Q: The target is the regulator of nucleoside diphosphate kinase from Bacteroidota.

Target sequence: MKEIIISSLDMARLRSHIAKARSGGINAPINLNPLQAELDRAKVLPPEKMPPDVVTMHSIVKLDYLNSDKSMQIQIVYPHEADSRQQKISVFAPVATALLGYRKGDTVRWKVPTGEAELRISEIIYQPEASGDLEL

Starting minibinder: SEEEVRELKELIEEIVLEILMTDVAEDREYRRLLRKVERLIRRAKRAGPEARELLRQLYEVREWLREYRREALGGSSGSSSAFRRR

Here is the predicted structure of the unmutated complex.
């Protein structure tokens, strides 16, 4: 099982959002056990110690499809910020949950009805920690 | 036609990724995605025998989306391979 890296700030905010969602927010009950399991085994670092090649909250990443020449760019955001038209993907969505804490060059894949979906993190276009933007 | 089949194949691949990019516990988002899948099913039916394999795939995508929704809402704790990464 691959160890993921989460900043102490992201960890606190993520746990707060999970708690709020479970306490009967807009879409309770919600099953966030997969995300919580990832956080429970994560390595935690201060924001200033985060490696610049790790996918963090509000990071903008380029993902390559491994069986085509297509790519996409997404930003990982908290649920209230999600907007599929702007490629702002909620951390509660499967792709974002799988990418959080992973590094540039890493691959994620899912078994899907059309075969297998496989995405590679080809670039971290923006990481708040590396840019000094810790108030997002 | 061959063009219709090609377009349907591309749209199926797109909807599969869109489902993975969506928090389907959100009722509005789930209903939006289900309507998109249902529209593709209707298109595949109208395209006739040339789209038979794609129609079968779309039925599988619809069931997969329903399973995703059930799991997101705290359904059974069975295998969640759709959320797994390698």
């Amino acid at each position: 099982m691959k160890e993921i890296i989460i900043s102490s700030l992201d960890m606190a905010r993520l746990r707060s959002h999970i708690a709020k969602a479970r306490s009967g927010g807009i879409n309770a009950p919600i099953n966030l056990n997969p995300l919580q399991a990832e956080l429970d085994r994560a390595k935690v670092l201060p924001p200033e110690k985060m490696p610049p090649d790790v996918v963090t909250m509000h990071s903008i990443v380029k993902l390559d499809y491994l069986n085509s020449d297509k790519s996409m760019q997404i930003q990982i955001v908290y649920p209230h910020e999600a907007d599929s038209r702007q490629q702002k993907i909620s951390v509660f969505a499967p792709v974002a949950t799988a990418l959080l804490g992973y590094r540039k060059g890493d691959t994620v894949r899912w078994k899907v009805p059309t075969g297998e979906a496989e995405l590679r993190i080809s670039e971290i276009i923006y990481q708040p920690e590396a840019s000094g933007d810790l108030e997002l | 036609s061959e063009e219709e089949v090609r377009e349907l194949k591309e749209l199926i691949e797109e909807i599969v990724l869109e489902i993975l990019m969506t928090d389907v516990a959100e009722d509005r988002e789930y209903r939006r995605l289900l309507r998109k899948v249902e529209r593709l099913i209707r298109r595949a039916k109208r395209a006739g025998p040339e789209a038979r394999e794609l129609l079968r795939q779309l039925y599988e995508v619809r069931e997969w989306l329903r399973e995703y929704r059930r799991e997101a809402l705290g359904g059974s704790s069975g295998s969640s391979s759709a959320f797994r990464r390698r």

A: Every structure and outcome here is computed, with no lab measurement behind it.

Q: What is the impact on binding of the binder swaps Asp23Gln, Leu73Tyr, Ala82Gly and Arg84Ile together?

A: Predicted binding strength is essentially unaffected, so the starting design remains the incumbent. Gln23, in a loop, keeps the contact with target Phe92 and adds a hydrogen bond to target Ser90. Tyr73 and Ile84 settle against target Ala28 and Pro34. However, position 82 loses its backbone hydrogen bond to target Trp110, and binder Arg85 its salt bridge to target Glu38. Gains and losses may cancel.

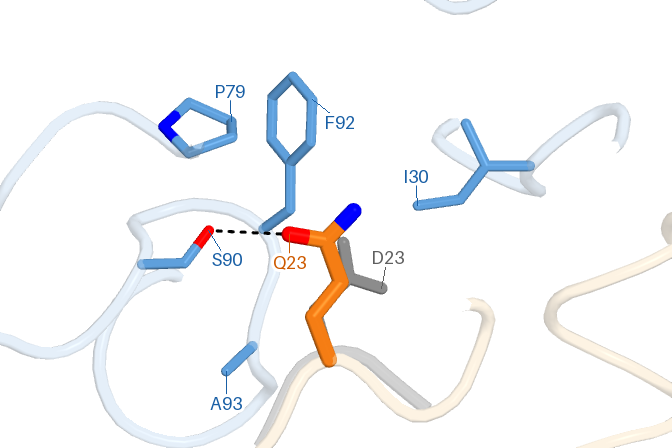
Asp23Gln near target Ser90 and Phe92, with the old side chain gray, the new one orange and target residues blue. The close-ups each come from a single predicted structure, whose polar contacts are dashed; the description keeps to bonds found in a majority of the models.

Q: I'm deciding whether to order Arg85Pro. Should it bind better or worse than the incumbent?

A: Better; predicted binding improves, and this mutant becomes the incumbent. Arg85, in the binder's tail loop, reached target Glu38, Thr97, Ala98 and Tyr102 with a salt bridge, hydrogen bonds and packing. Proline keeps only the Ala98 contact, but binder Phe83 and Arg86 gain backbone hydrogen bonds to target Trp110 and Arg109. A compact residue probably lets the tail lie along that target strand.

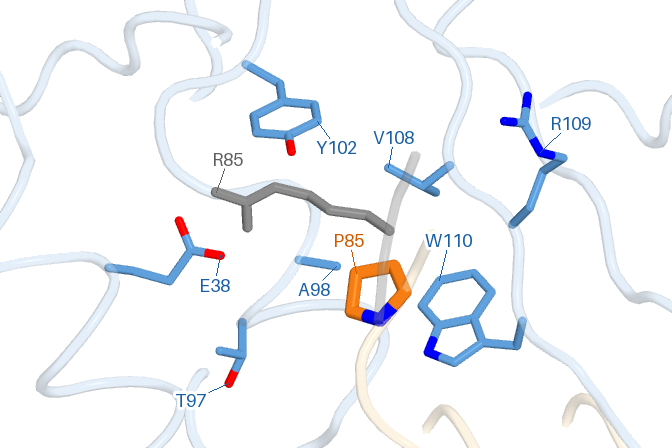
Arg85Pro with target Glu38, Ala98, Arg109 and Trp110.

Q: Would you label Leu17Ile, Glu60Ile, Pro85Leu and Arg86Ile, combined, as gain, loss or neutral?

A: A predicted loss. Each new side chain adds packing on the target: Ile17 on Leu119, Ile60 on Pro113 and Thr114, Leu85 on Trp110, and Ile86 along the Arg109 strand. Yet the binder shifts, and its Asp23, Ala25 and Val61 come away from target Phe92, Ile30 and Pro113. The extra hydrophobic contact seems to cost the original fit, though no single swap can be blamed.

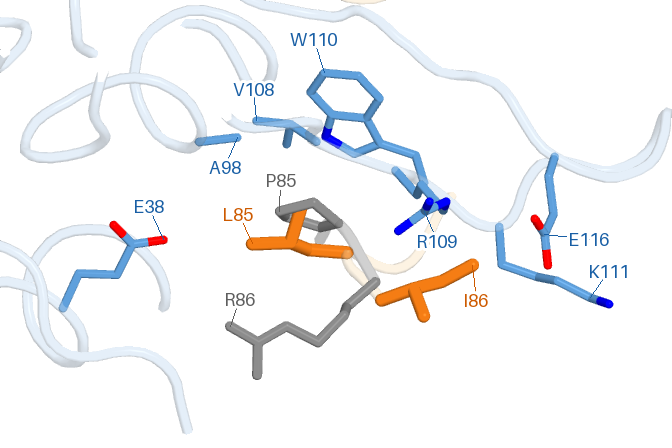
Arg86Ile and Pro85Leu with target Ala98, Arg109, Trp110 and Lys111.

Q: Gain, loss or no change from Glu14Met, Glu71Leu, Ala72Pro and Phe83Leu?

A: Loss, as modelled. Position 14 only grazes the target either way. Positions 71 and 72, in the binder's third helix, give up their backbone hydrogen bonds to target Asn31. Leu83 loses the phenylalanine's packing on target Pro94 and its hydrogen bond to Trp110. The binder moves, and its Arg86 unpairs from target Arg109. Proline may distort the helix, but the tail is disturbed too, so the cause is unresolved.

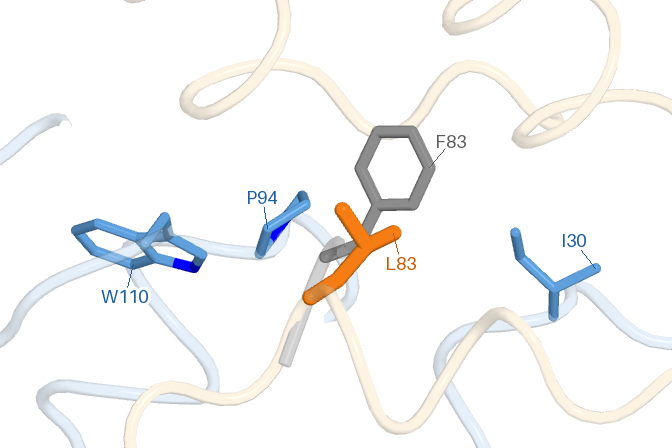
Phe83Leu with target Ile30, Pro94 and Trp110.

Q: How does Gln57Leu affect binding strength?

A: It is predicted to be unaffected. Gln57, in the third helix, only brushes target Pro113 and Thr114, while leucine rests against both. A nonpolar side chain suits proline's ring, but this spot is probably too peripheral to matter. The incumbent stays.

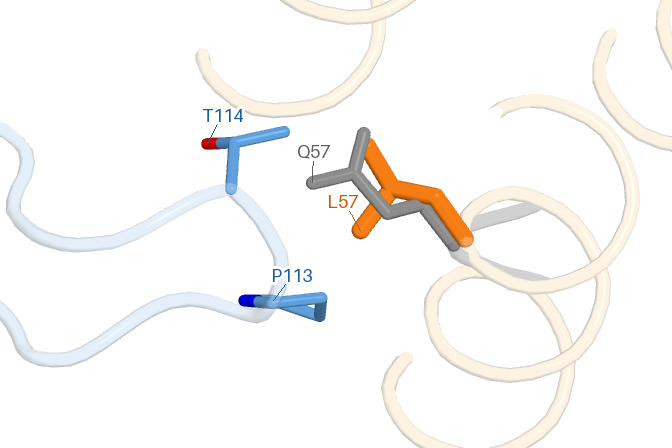
Gln57Leu beside target Pro113 and Thr114.

Q: Would Glu60Lys be a better or worse order than the incumbent?

A: Neither; it is expected to bind about the same, and is not kept. Glu60, on the same helix, hardly reaches target Pro113, whereas lysine's longer chain lies against it. Binder Leu17 and Pro85 also pick up target Leu119 and Val108. Neither position-60 residue forms a salt bridge, which may explain the indifference to charge.

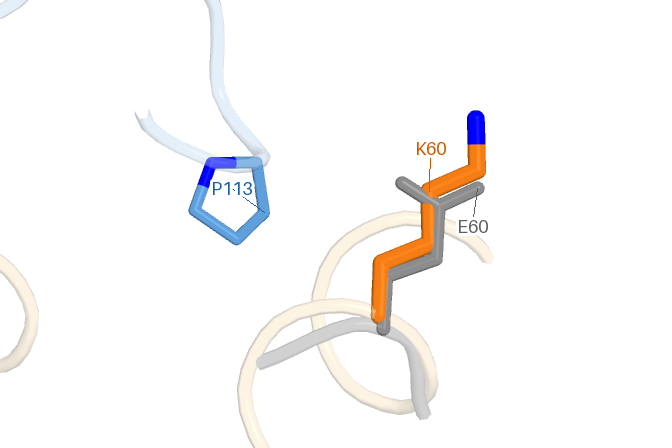
Glu60Lys beside target Pro113.

Q: Which label fits Arg86Gln: gain, loss or neutral?

A: Neutral, by prediction, so the incumbent holds. The binder's last residue pairs with target Arg109 backbone to backbone, and glutamine does so just as arginine did. That bond needs no particular side chain, and removing a positive charge near the target's arginine brings no evident benefit.

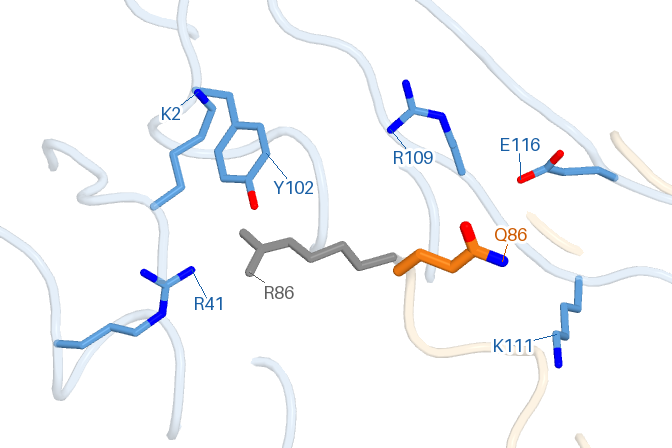
Arg86Gln with target Arg109, Lys111 and Glu116.

Q: Is Glu71Pro a gain, a loss or no change?

A: A computed loss. The backbone of Glu71 hydrogen-bonds to target Asn31, while proline merely skims target Ile26 and Asn27. Binder Ala72 loses its bond to Asn31 as well. Proline lacks an amide hydrogen and fits poorly in helices, so it likely bends the backbone that both bonds depend on.

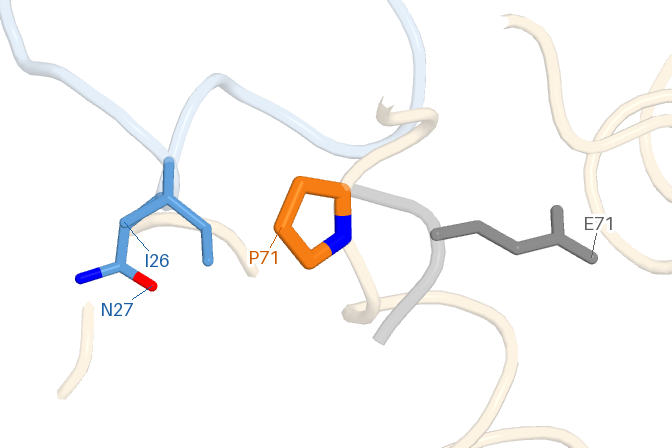
Glu71Pro near target Ile26 and Asn27.

Q: What does Ala25Tyr do to binding strength?

A: The prediction leaves it about the same, and the swap is dropped. Ala25, in the loop after the first helix, sits against target Ile30, and so does tyrosine. There is apparently room for a ring, but a methyl group already supplies the contact.

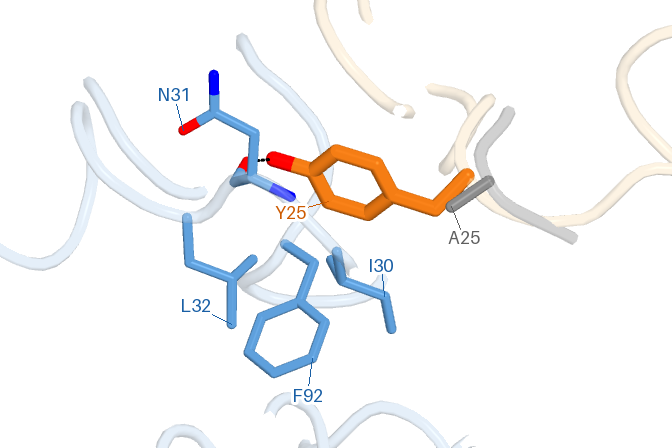
Ala25Tyr with target Ile30, Asn31, Leu32 and Phe92.

Q: If I order Pro85Ala, should I expect better or worse binding?

A: Neither; predicted binding is about level, and proline stays. Alanine touches target Trp110 in place of Ala98, and the tail's backbone bonds survive. This suggests that the earlier improvement owes more to replacing arginine with something small than to proline's rigidity.

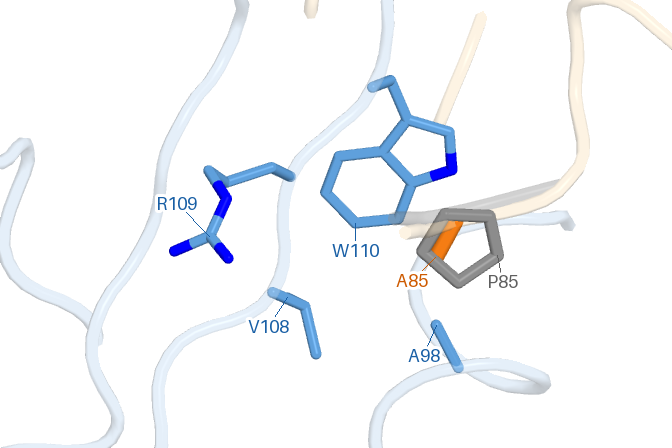
Pro85Ala with target Ala98, Val108, Arg109 and Trp110.

Q: And the label for Pro85Phe: gain, loss or neutral?

A: Loss, in the prediction. Phenylalanine leaves target Ala98 to lean on Arg109 and Trp110, and binder Arg86 loses its backbone bond to Arg109. The bulky ring probably pushes the tail out of alignment, which fits alanine being tolerated.

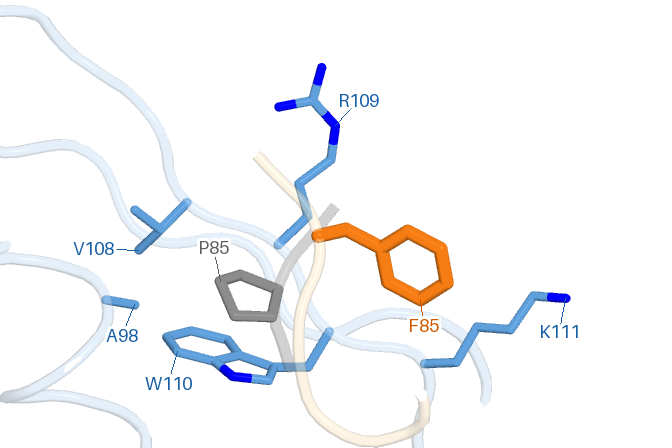
Pro85Phe with target Ala98, Arg109 and Trp110.

Q: Gain, loss or no change from Ala72Leu?

A: A predicted loss. Leu72 keeps alanine's backbone hydrogen bond to target Asn31 and finds no new packing, while binder Pro85 gains a contact with target Val108. The contacts don't explain the drop.

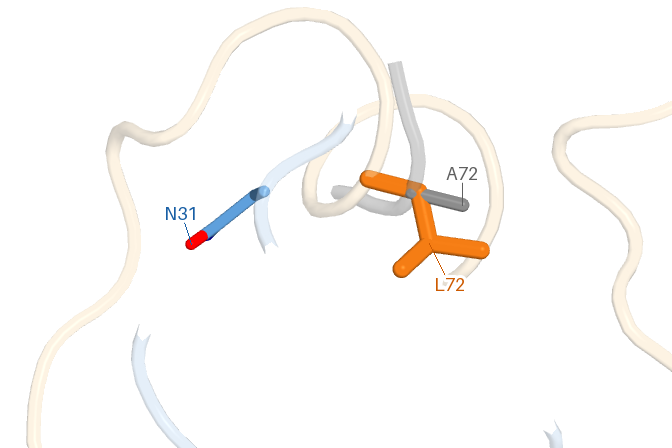
Ala72Leu beside target Asn31.

Q: What is the combined impact of Leu20Ile, Tyr68Arg, Phe83Leu and Pro85Ile?

A: Predicted binding strength decreases. Binder Leu20, Tyr68 and Phe83 all press on target Pro94, and none of their replacements does. Ile20, in the first helix, still holds target Val95 and Trp110, and Leu83 keeps a backbone bond to Trp110, but Arg68 has no stable partner. Ile85 moves onto target Arg109, whose bond to binder Arg86 breaks. Uncovering Pro94 and displacing the tail are both plausible causes.

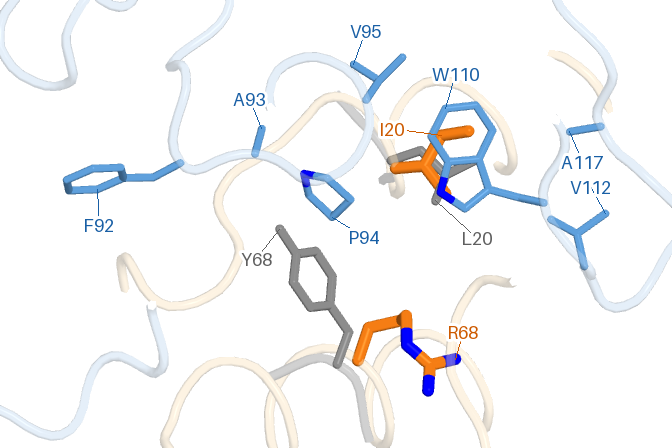
Leu20Ile and Tyr68Arg with target Pro94, Val95 and Trp110.

Q: I'm considering ordering Tyr68Gly, Ala82Val, Arg84Ala and Arg86Gln together. Better or worse than the incumbent?

A: Better; modelled binding improves, making this the new incumbent. Gly68 gives up tyrosine's contact with target Pro94, which binder Leu20 and Phe83 still cover. Val82 and Ala84 touch the target only lightly, like their predecessors. Gln86 keeps its backbone bond and now nestles against target Arg109, Trp110 and Lys111, while binder Pro85 moves from target Ala98 to Val108. A less positive tail may sit more easily on this basic strand, but Arg86Gln alone was neutral, so the credit belongs to the set.

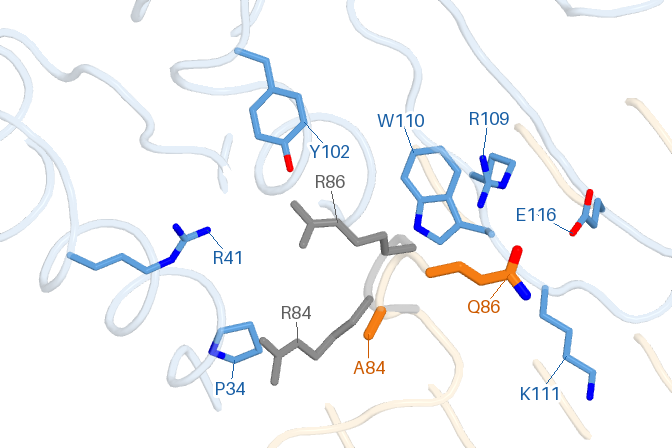
Arg86Gln and Arg84Ala with target Arg109, Trp110 and Lys111.

Q: How would you label Leu20Lys, Asp23Ser, Arg32Met and Leu73Asn together: gain, loss or neutral?

A: A large predicted loss. Lys20 keeps leucine's contacts with target Pro94, Val95 and Trp110, but brings a charge into that hydrophobic patch. Ser23 no longer packs against target Phe92. Positions 32 and 73 are marginal before and after. Burying lysine's charge is a likely cost, although this mutant does not isolate it.

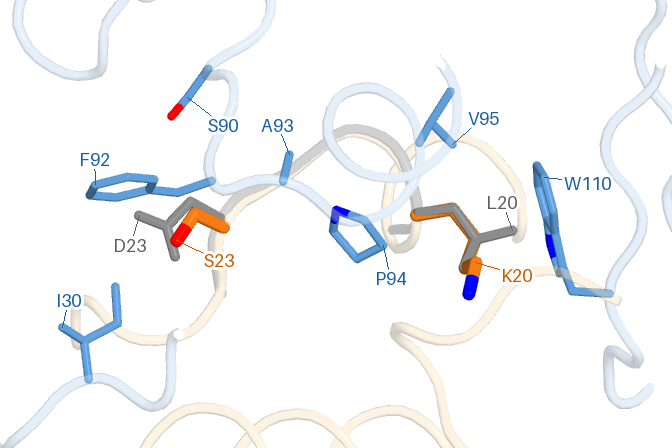
Leu20Lys and Asp23Ser with target Phe92, Pro94, Val95 and Trp110.

Q: Gain, loss or no change from Ile12Thr, Arg32Gln, Phe83Ile and Pro85Thr?

A: Loss, as computed. Positions 12 and 32 have little contact to lose. Ile83 leaves target Pro94 and Trp110 for Pro34, and Thr85 lets go of target Val108 and Trp110. Binder Gln86 loses its backbone bond to target Arg109, and binder Leu20 slips off Pro94. Both new tail residues branch close to the backbone, which may spoil the tail's fit. A new hydrogen bond from binder Glu13 to target Thr114 does not compensate.

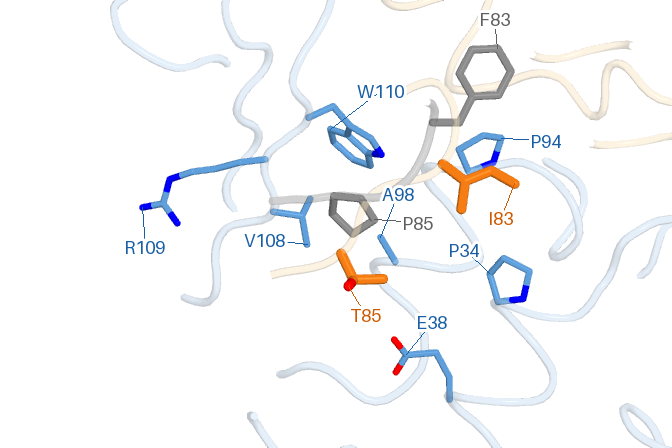
Pro85Thr and Phe83Ile with target Pro34, Pro94, Val108 and Trp110.

Q: Which design is best overall?

A: The one carrying Tyr68Gly, Ala82Val, Arg84Ala, Arg85Pro and Arg86Gln. It is predicted to bind far better than the start, with a confidently modelled interface.

Final sequence: SEEEVRELKELIEEIVLEILMTDVAEDREYRRLLRKVERLIRRAKRAGPEARELLRQLYEVREWLREGRREALGGSSGSSSVFAPQ

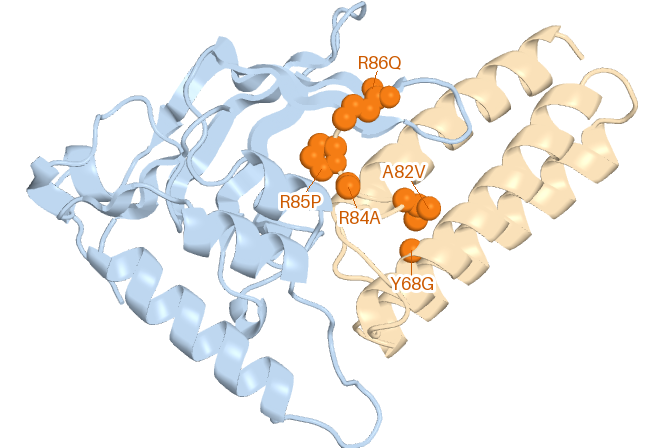
The final complex, with the target pale blue, the binder pale orange and side chains that differ from the start as orange spheres.

Q: What does this target want from a binder?

A: The predictions favor a hydrophobic center held by backbone hydrogen bonds. Binder Leu20 and Phe83 cover target Pro94 and engage Trp110, and Leu20 also bonds to target Val95. Binder Leu17 meets target Tyr65, and Met21 meets Met72, Ile89 and Val95. Binder Val16, Val61 and Trp64 enclose target Val112 and Pro113. Of these, only 17, 20 and 83 were varied, always alongside other swaps and always with a predicted loss.

In the tail, the predictions favor proline or alanine at 85, with the backbone of 83 and 86 bonded to target Trp110 and Arg109. Glutamine or arginine serves at 86. Near target Asn31, they favor an undistorted helix at 71 and alanine over leucine at 72. Binder Asp23 and Ala25 rest on target Phe92 and Ile30, but extra bulk at 25, like extra packing at 57 or 60, brings no clear benefit.

They disfavor proline at 71, bulk at 85, and probably a charge at 20 or the loss of the ring at 83. Added side-chain contact does not appear to repay breaking the tail's backbone pairing.